# A nanobody against 4a-hydroxytetrahydrobiopterin dehydratase

The target was 4a-hydroxytetrahydrobiopterin dehydratase from Magnoliopsida.

Target sequence: MTLPSRLCSRILLTPLARRVWTDHGRAMKEARQSLALLMGLGLIVLAKLPGWNLVNEGGVMKLHRAWKVKTFVKGMEFLQLVADVAEAEGHHPDLHLVGWNNIKIDIWTHAVGGLTENDFILAAKINGLNLHHLLRITPANK

Starting nanobody, numbered sequentially along the chain: QVQLQESGGGLVQAGGSLRLSCAASGNISSNSIMGWYRQAPGKEREFVAAIISAEFIGYADSVKGRFTISRDNAKNTVYLQMNSLKPEDTAVYYCASINSQYWGQGTQVTVSS

A model of the two together, with the target as the first chain:
Amino acid sequence: MTLPSRLCSRILLTPLARRVWTDHGRAMKEARQSLALLMGLGLIVLAKLPGWNLVNEGGVMKLHRAWKVKTFVKGMEFLQLVADVAEAEGHHPDLHLVGWNNIKIDIWTHAVGGLTENDFILAAKINGLNLHHLLRITPANK
Amino acid sequence: QVQLQESGGGLVQAGGSLRLSCAASGNISSNSIMGWYRQAPGKEREFVAAIISAEFIGYADSVKGRFTISRDNAKNTVYLQMNSLKPEDTAVYYCASINSQYWGQGTQVTVSS
């Protein structure tokens, strides 16, 4: 006697549907609570860390900022200035120089798989660097 | 095992003040990002205030100038000083560890007109 597809359908229709509804409701509540938490971080970043954004990459919350530099060599100078700050703080970001003149920096804490106070301190100290002479700047007003 | 316990809620007349406390127990780091949220009946839980450190504090627009968040790391406690309370501030107030995603059980604040 083979198990008919009708038996599998009855099992799927009754107990699976109840499990899906229960799991969906829990997942929706958890997603709303996580979004509420992120809104608090977003407001701090907006107010205190101009140019930085919150991003979620692979489940990891990070501070992200991008710049465009004048030349590849100016990009290397940019990254060296950031590296000096990071070394002094004992907190190290992910540094990227891609497409010869695009800088991307991601800051996060491995030990927690997300953000801590140290990430925000480093972002603020990077914002305190004098980098304007390295950046490709479009005139705002003539 | 991490637990957040809110206290200091209650009934207060409009224009009054309350101070909420959030005592953390268990393995919460001094690097934790702490916040206060609130939920009125039939509404979504909304952000009120968050503190990373003295230089990194954020407020919802609806409470700026009236509420002050602070923390005492020696006591592992976060505070919300609530002044000039309005009936629309009536809600259950929750403490949260934002980066660890832990919530407290909430404390009721009721502001009568």
């Amino acid at each position: 006697m083979t198990l008919p597809s009708r038996l599998c359908s009855r099992i799927l229709l009754t107990p699976l549907a109840r499990r899906v509804w229960t799991d969906h409701g829990r997942a929706m509540k958890e997603a709303r609570q996580s979004l509420a938490l992120l809104m608090g971080l977003g407001l701090i970043v907006l107010a205190k860390l101009p140019g930085w954004n919150l991003v979620n990459e692979g489940g990891v919350m990070k501070l992200h900022r991008a710049w465009k530099v004048k030349t590849f060599v100016k990009g290397m100078e940019f990254l060296q200035l950031v590296a000096d700050v990071a070394e002094a703080e004992g907190h190290h970001p992910d540094l990227h120089l891609v497409g010869w003149n695009n800088i991307k920096i991601d800051i996060w804490t491995h030990a927690v798989g997300g953000l801590t106070e140290n990430d925000f301190i480093l972002a603020a100290k990077i914002n305190g660097l004098n980098l304007h002479h390295l950046l490709r700047i479009t005139p705002a007003n003539k | 095992q991490v637990q957040l316990q809110e206290s200091g809620g209650g009934l207060v007349q409009a224009g009054g003040s309350l101070r909420l406390s959030c005592a953390a127990s268990g393995n919460i780091s001094s690097n934790s990002i702490m916040g206060w949220y609130r939920q009125a009946p039939g509404k979504e839980r909304e952000f009120v205030a968050a503190i990373i450190s003295a230089e990194f504090i954020g407020y919802a627009d609806s409470v700026k100038g009236r509420f002050t968040i602070s923390r005492d790391n020696a006591k592992n406690t976060v505070y919300l000083q609530m002044n000039s309370l309005k009936p629309e501030d009536t809600a259950v107030y929750y403490c949260a560890s934002i980066n660890s995603q832990y919530w407290g059980q909430g404390t009721q604040v009721t502001v009568s007109s």

Every structure and binding outcome here was predicted, and none was measured.

## CDR3 and CDR2 near target residues 115–120

The first candidate changed binder Asn99 to Ser, which was predicted to be harmless. Both residues hydrogen-bonded to the backbone of target Leu115, so the shorter polar side chain apparently sufficed. The starting design remained the parent sequence.

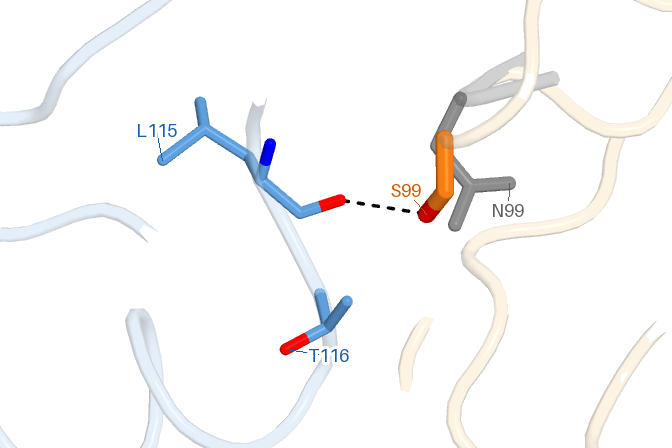
Asn99 to Ser beside target Leu115 and Thr116, with the old side chain gray, the new one orange and target residues blue. The close-ups each come from a single predicted structure, whose polar contacts are dashed; the discussion ignores those that don't recur across predictions.

Changing Ile52 to Leu and Ile98 to Val brought a large predicted loss. In the parent sequence, Ile52 lay against target Ile44, Glu117 and Phe120, and Ile98 against target Leu37 and Leu41. The candidate could not be docked reliably, and either altered hydrophobic shape might have been responsible.

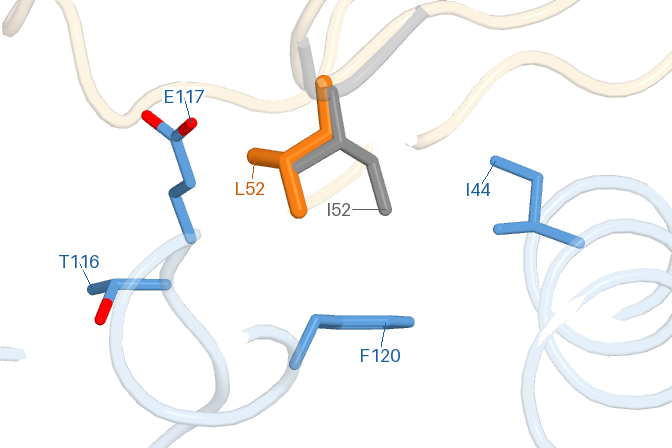
Ile52 to Leu among target Ile44, Thr116, Glu117 and Phe120.

Ile52 to Ala, paired with Asn99 to Ser, was predicted to bind better and became the parent sequence. Ala52 retained only target Phe120 as a partner, while Ser99 kept its hydrogen bond. Since Ser99 alone had been neutral, alanine probably supplied the gain, perhaps by relieving crowding.

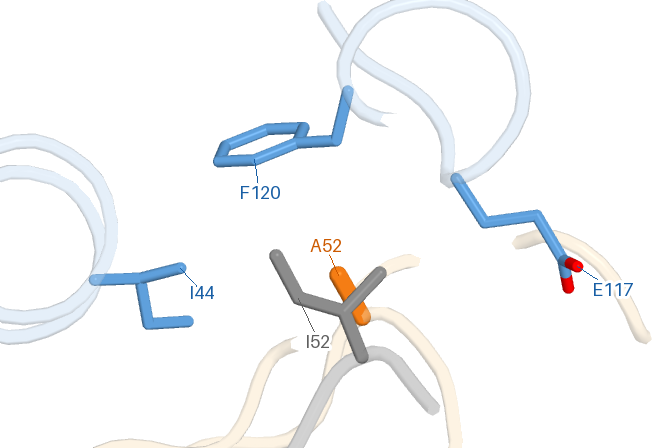
Ile52 to Ala near target Ile44, Glu117 and Phe120.

Ile51 to Met with Ala52 to Tyr was strongly disfavored by the calculation. No dependable complex emerged. Ile51 had only grazed target Ile44, whereas Ala52 sat against target Phe120, where a ring may not have fitted. Methionine's share was unresolved.

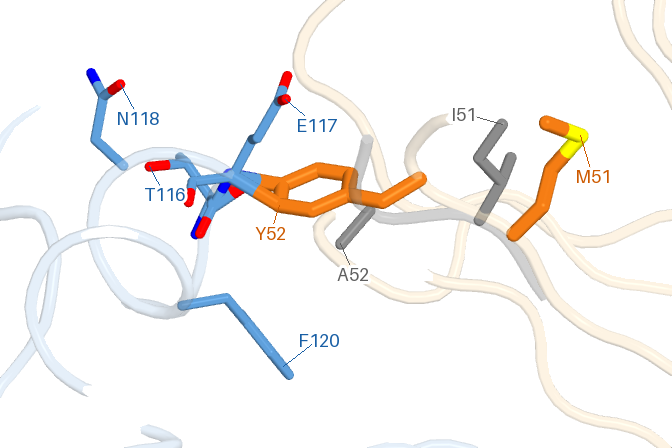
Ala52 to Tyr and Ile51 to Met, with target Thr116, Glu117, Asn118 and Phe120.

## CDR1 and its neighbors near target Val112 and Glu117

Together, Asn31 to Gln and Ile33 to Tyr were predicted to be very harmful. Asn31 had touched target Thr116 and shared a backbone-to-backbone hydrogen bond with Glu117. Ile33 had nestled among target Leu41, Leu115, Thr116 and Phe120. Burying a hydroxyl in that largely nonpolar site could be costly, but without a reliable pose this remained conjecture.

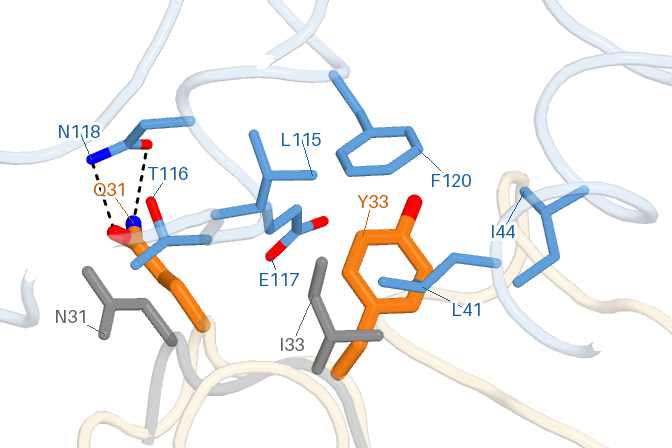
Ile33 to Tyr and Asn31 to Gln near target Leu41, Leu115, Thr116, Glu117 and Phe120.

Ser53 to Ala with Ser100 to Asp gave a predicted gain, and both were carried forward. Ala53 kept serine's contact with target Glu117 and added Ile121, a suitable partner for a methyl group. Asp100 brushed target Val112, where serine had made no lasting contact. Neither substitution was tested alone.

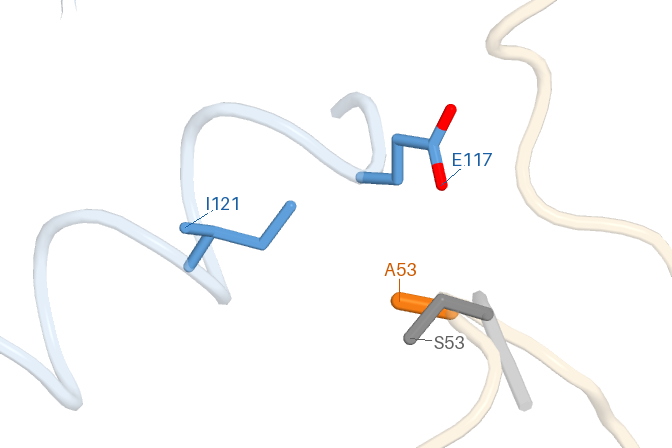
Ser53 to Ala beside target Glu117 and Ile121.

The next candidate combined Ser32 to His, Ala53 to Ser, Ala54 to Ser and Glu55 to Ser. It was favored by the calculation and became the parent sequence. His32 reached target Val112, which serine had not engaged, while Ser53 kept target Glu117 but gave up Ile121. Position 54 stayed clear of the target, and position 55 still skimmed target Lys48. The histidine contact may have helped, though credit could not be assigned.

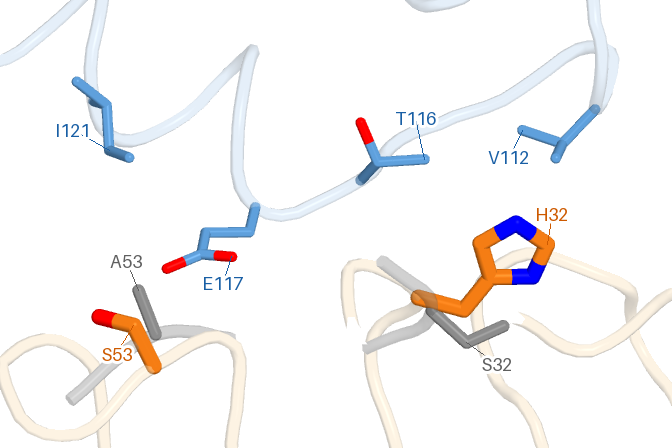
Ala53 to Ser and Ser32 to His, with target Val112, Thr116, Glu117 and Ile121.

## The CDRs around target Ile44, Lys48 and Leu115

Ile57 to Tyr with Ser99 to Thr left predicted binding about the same, and neither was kept. Tyr57 rested more fully on target Lys48 than isoleucine had, and Thr99 added target Val112 while preserving the Leu115 hydrogen bond. However, binder His32 lost Val112 and binder Phe56 lost target Ile44, possibly offsetting those additions.

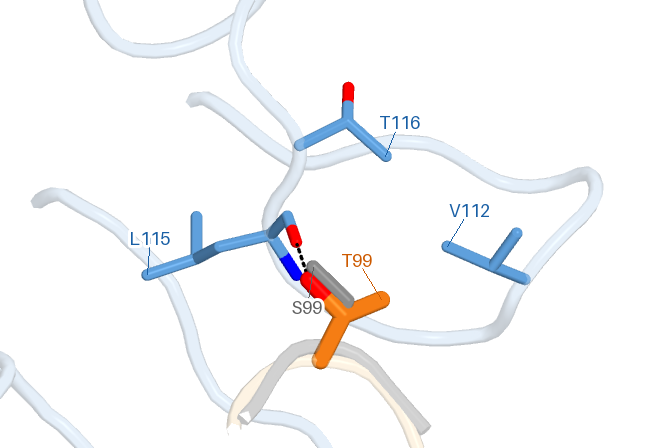
Ser99 to Thr beside target Val112, Leu115 and Thr116.

A candidate carrying Asn31 to Ile, His32 to Tyr, Gly58 to Phe and Ala96 to Tyr was predicted to bind far worse. Its placement was too uncertain to interpret. Asn31 had bonded to the backbone of target Glu117, and His32 had met target Val112. Gly58 and Ala96 had lightly touched target Ile44 and Leu37, respectively, so rings there may have lacked room.

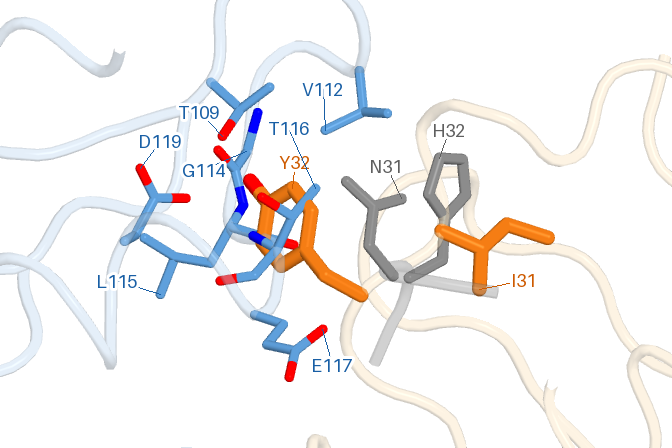
His32 to Tyr and Asn31 to Ile, laid onto the parent sequence's pose near target Val112, Thr116 and Glu117.

Ile33 to Val and Gly58 to Ala together produced a steep predicted loss. No trustworthy pose was found. Valine might have underfilled the site between target Leu41 and Phe120, or even a methyl group at position 58 might have disturbed the approach to target Ile44.

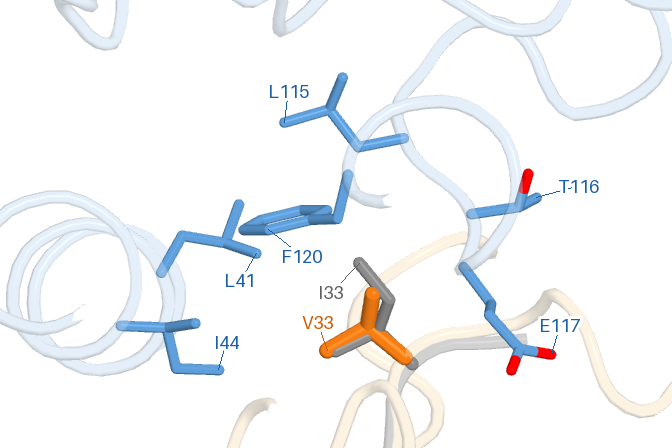
Ile33 to Val, laid onto the parent sequence's pose near target Leu41, Ile44, Leu115 and Phe120.

Ser55 to Arg with Ile57 to Phe was predicted to be harmless but no help, so the parent sequence stood. Arg55 extended serine's faint contact with target Lys48 to Ile121 and Ala124. Phe57, like isoleucine, merely grazed target Ile44 and Lys48, and binder Phe56 lost Ile44. These peripheral positions seemed to accept bulk without benefiting from it.

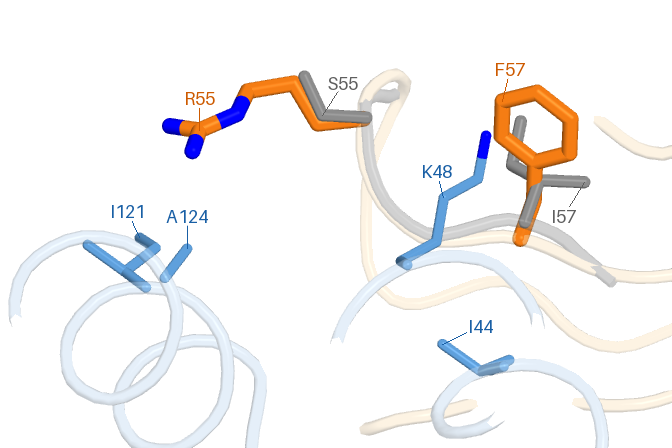
Ile57 to Phe and Ser55 to Arg near target Ile44, Lys48, Ile121 and Ala124.

The calculation heavily disfavored Asn31 to Tyr combined with Ile33 to Gly. The complex could not be modelled with confidence. Glycine removed the side chain that had joined target Leu41, Leu115, Thr116 and Phe120, plausibly leaving a cavity. Tyrosine might also have disrupted the backbone bond to target Glu117.

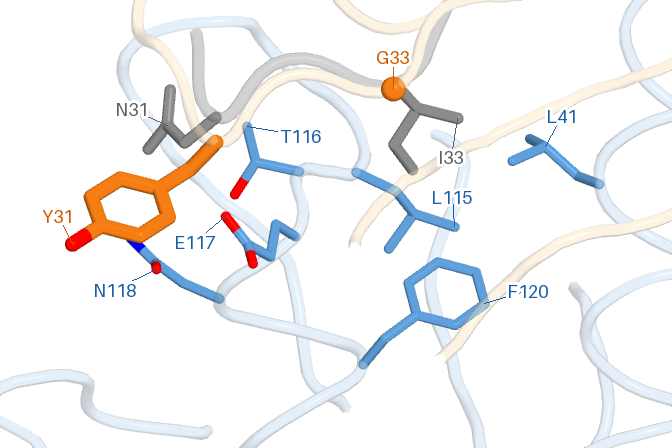
Ile33 to Gly and Asn31 to Tyr, laid onto the parent sequence's pose near target Leu41, Thr116, Glu117 and Phe120.

Ile33 to Val, Phe56 to Leu, Tyr59 to Leu and Ser99 to Gln were jointly predicted to be very harmful. Phe56 had spanned target Ile44, Lys48, Phe120, Ile121 and Ala124, Tyr59 had brushed target Leu43, and Ser99 had bonded to target Leu115. Shrinking both Ile33 and Phe56 probably weakened hydrophobic packing, although no credible pose was available to check.

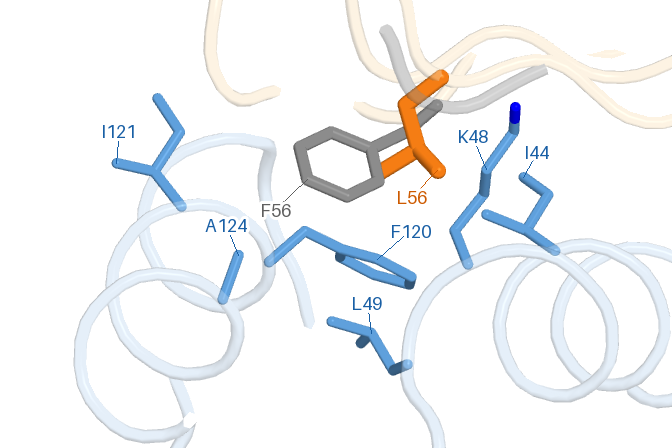
Phe56 to Leu, laid onto the parent sequence's pose near target Ile44, Lys48, Phe120 and Ile121.

Another candidate made Ala52 to Leu, Ser55 to Thr, Gly58 to Val and Gln101 to Leu, at a large predicted loss. It had no well-defined binding position. The original residues had met target Phe120, Lys48, Ile44 and Leu37, respectively. Leucine at 52 and added bulk at 58 had each accompanied earlier losses, making both suspects.

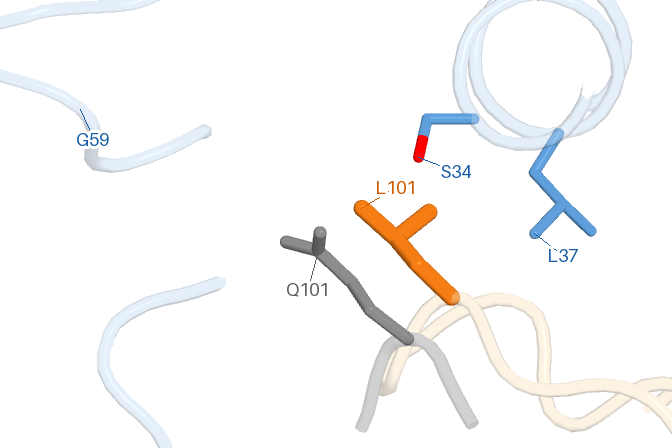
Gln101 to Leu with target Ser34, Leu37 and Gly59.

With Ala52 to Glu, Ile57 to Tyr, Tyr59 to Gly and Ser99 to Phe, the nanobody was predicted to bind much worse. Docking was unreliable, so the explanations were tentative. Glu52 would bring negative charge near target Phe120 and Glu117, and Phe99 would put a ring where serine had bonded to target Leu115. Gly59 removed the ring that had grazed target Leu43, while Tyr57 had been tolerated before.

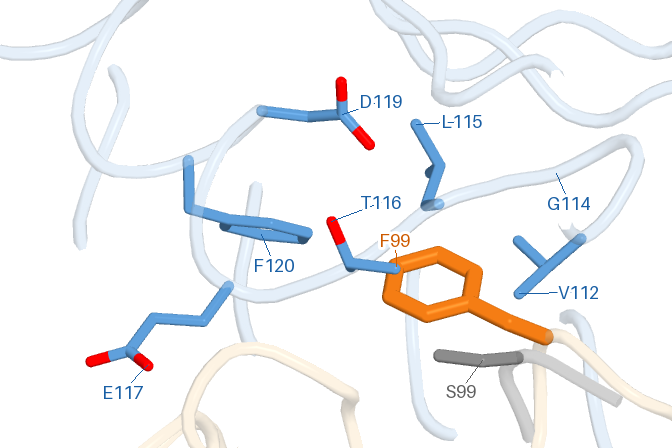
Ser99 to Phe, laid onto the parent sequence's pose near target Val112, Leu115, Thr116 and Phe120.

## The surface around target Phe120 and the adjoining loop

Ile33 to Phe, on its own, was predicted to be helpful and entered the parent sequence. The ring kept target Leu41, Thr116 and Phe120, relinquished Leu115, and added Ile44 and Glu117, apparently filling the site better. Around it, binder His32 shifted from target Val112 to Thr116, Ala52 met Glu117, Ser53 formed a hydrogen bond to Glu117, and Phe56 lost Ile44. The earlier loss with tyrosine could therefore have reflected its hydroxyl or the accompanying Gln31.

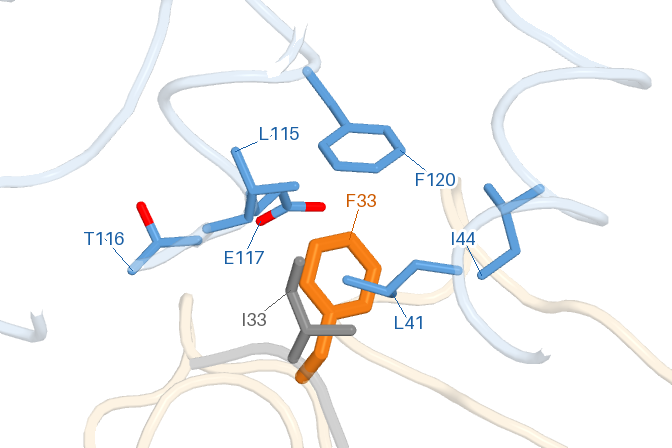
Ile33 to Phe among target Leu41, Ile44, Leu115, Thr116, Glu117 and Phe120.

Ala52 to Trp alone was strongly disfavored by the calculation. Alanine had sat against target Glu117, and with tryptophan no convincing complex formed. This suggested limited room, consistent with the predicted gain on trimming isoleucine and the losses in candidates bearing Leu, Tyr or Glu here.

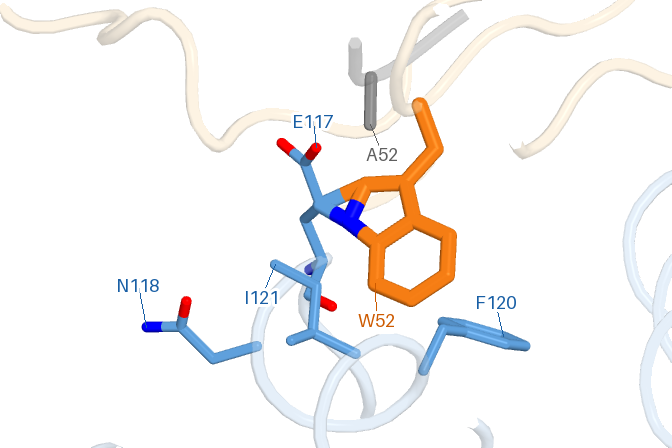
Ala52 to Trp near target Glu117, Asn118, Phe120 and Ile121.

Ile57 to Val with Ser99 to Thr was predicted to bind far worse and was discarded. Val57 remained peripheral, skimming target Lys48 as well as Ile44, but Thr99 lost serine's hydrogen bond to target Leu115. Binder His32 lost target Thr116, and Ser55 lost its backbone hydrogen bond to target Lys48. New interactions of binder Asn31 with Thr116 and Tyr37 with target Leu37 apparently did not compensate. Thr99 had kept its bond in an earlier candidate, so its effect seemed to depend on the surrounding sequence.

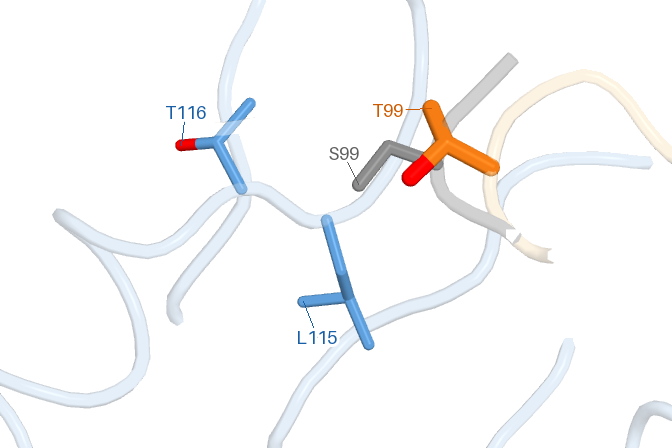
Ser99 to Thr beside target Leu115 and Thr116.

## What this target wants from a binder

The best design carried His32, Phe33, Ala52, Ser54, Ser55, Ser99 and Asp100 in place of the starting residues. It had a confidently modelled interface and was predicted to bind far better than the start.

Final sequence: QVQLQESGGGLVQAGGSLRLSCAASGNISSNHFMGWYRQAPGKEREFVAAIASSSFIGYADSVKGRFTISRDNAKNTVYLQMNSLKPEDTAVYYCASISDQYWGQGTQVTVSS

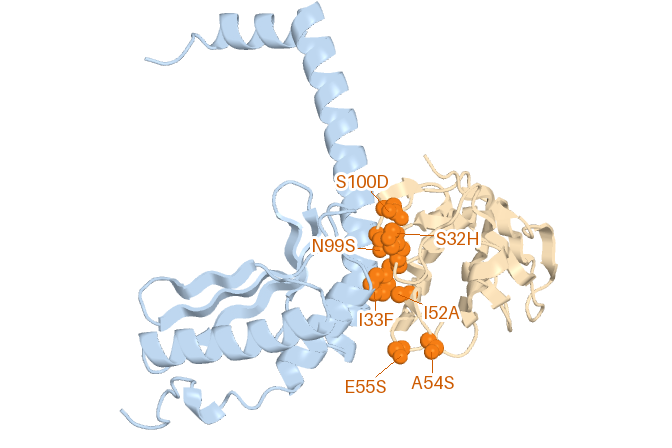
The whole final complex, with the target pale blue, the binder pale orange and side chains that differ from the start as orange spheres.

The predictions favored hydrophobic coverage of the target's helices. Binder Phe33, the only gain tested as a lone substitution, contacted target Leu41, Ile44 and Phe120, while binder Phe56 covered Lys48, Phe120 and Ile121. Between these rings in sequence, position 52 did best with a small alanine. Binder Tyr37, Ile98, Gln101 and Trp103 surrounded target Leu37, and binder Phe47 lay against Gly40 and Leu43, though their individual contributions were never isolated.

Polar contacts completed the favored interface. A small hydrogen-bonding residue at binder position 99 suited the backbone of target Leu115. The binder's Asn31 backbone and Ser53 bonded to target Glu117, its Gln101 to the backbone of target Gly113, and its Glu44 formed a salt bridge with target Arg32.

The predictions argued most directly against bulk at binder position 52. Shrinking residue 33, replacing Asn31 or Gly58, and losing the Leu115 hydrogen bond also accompanied large predicted losses, but only in candidates with several substitutions. Larger side chains at 55 and 57 offered no predicted advantage.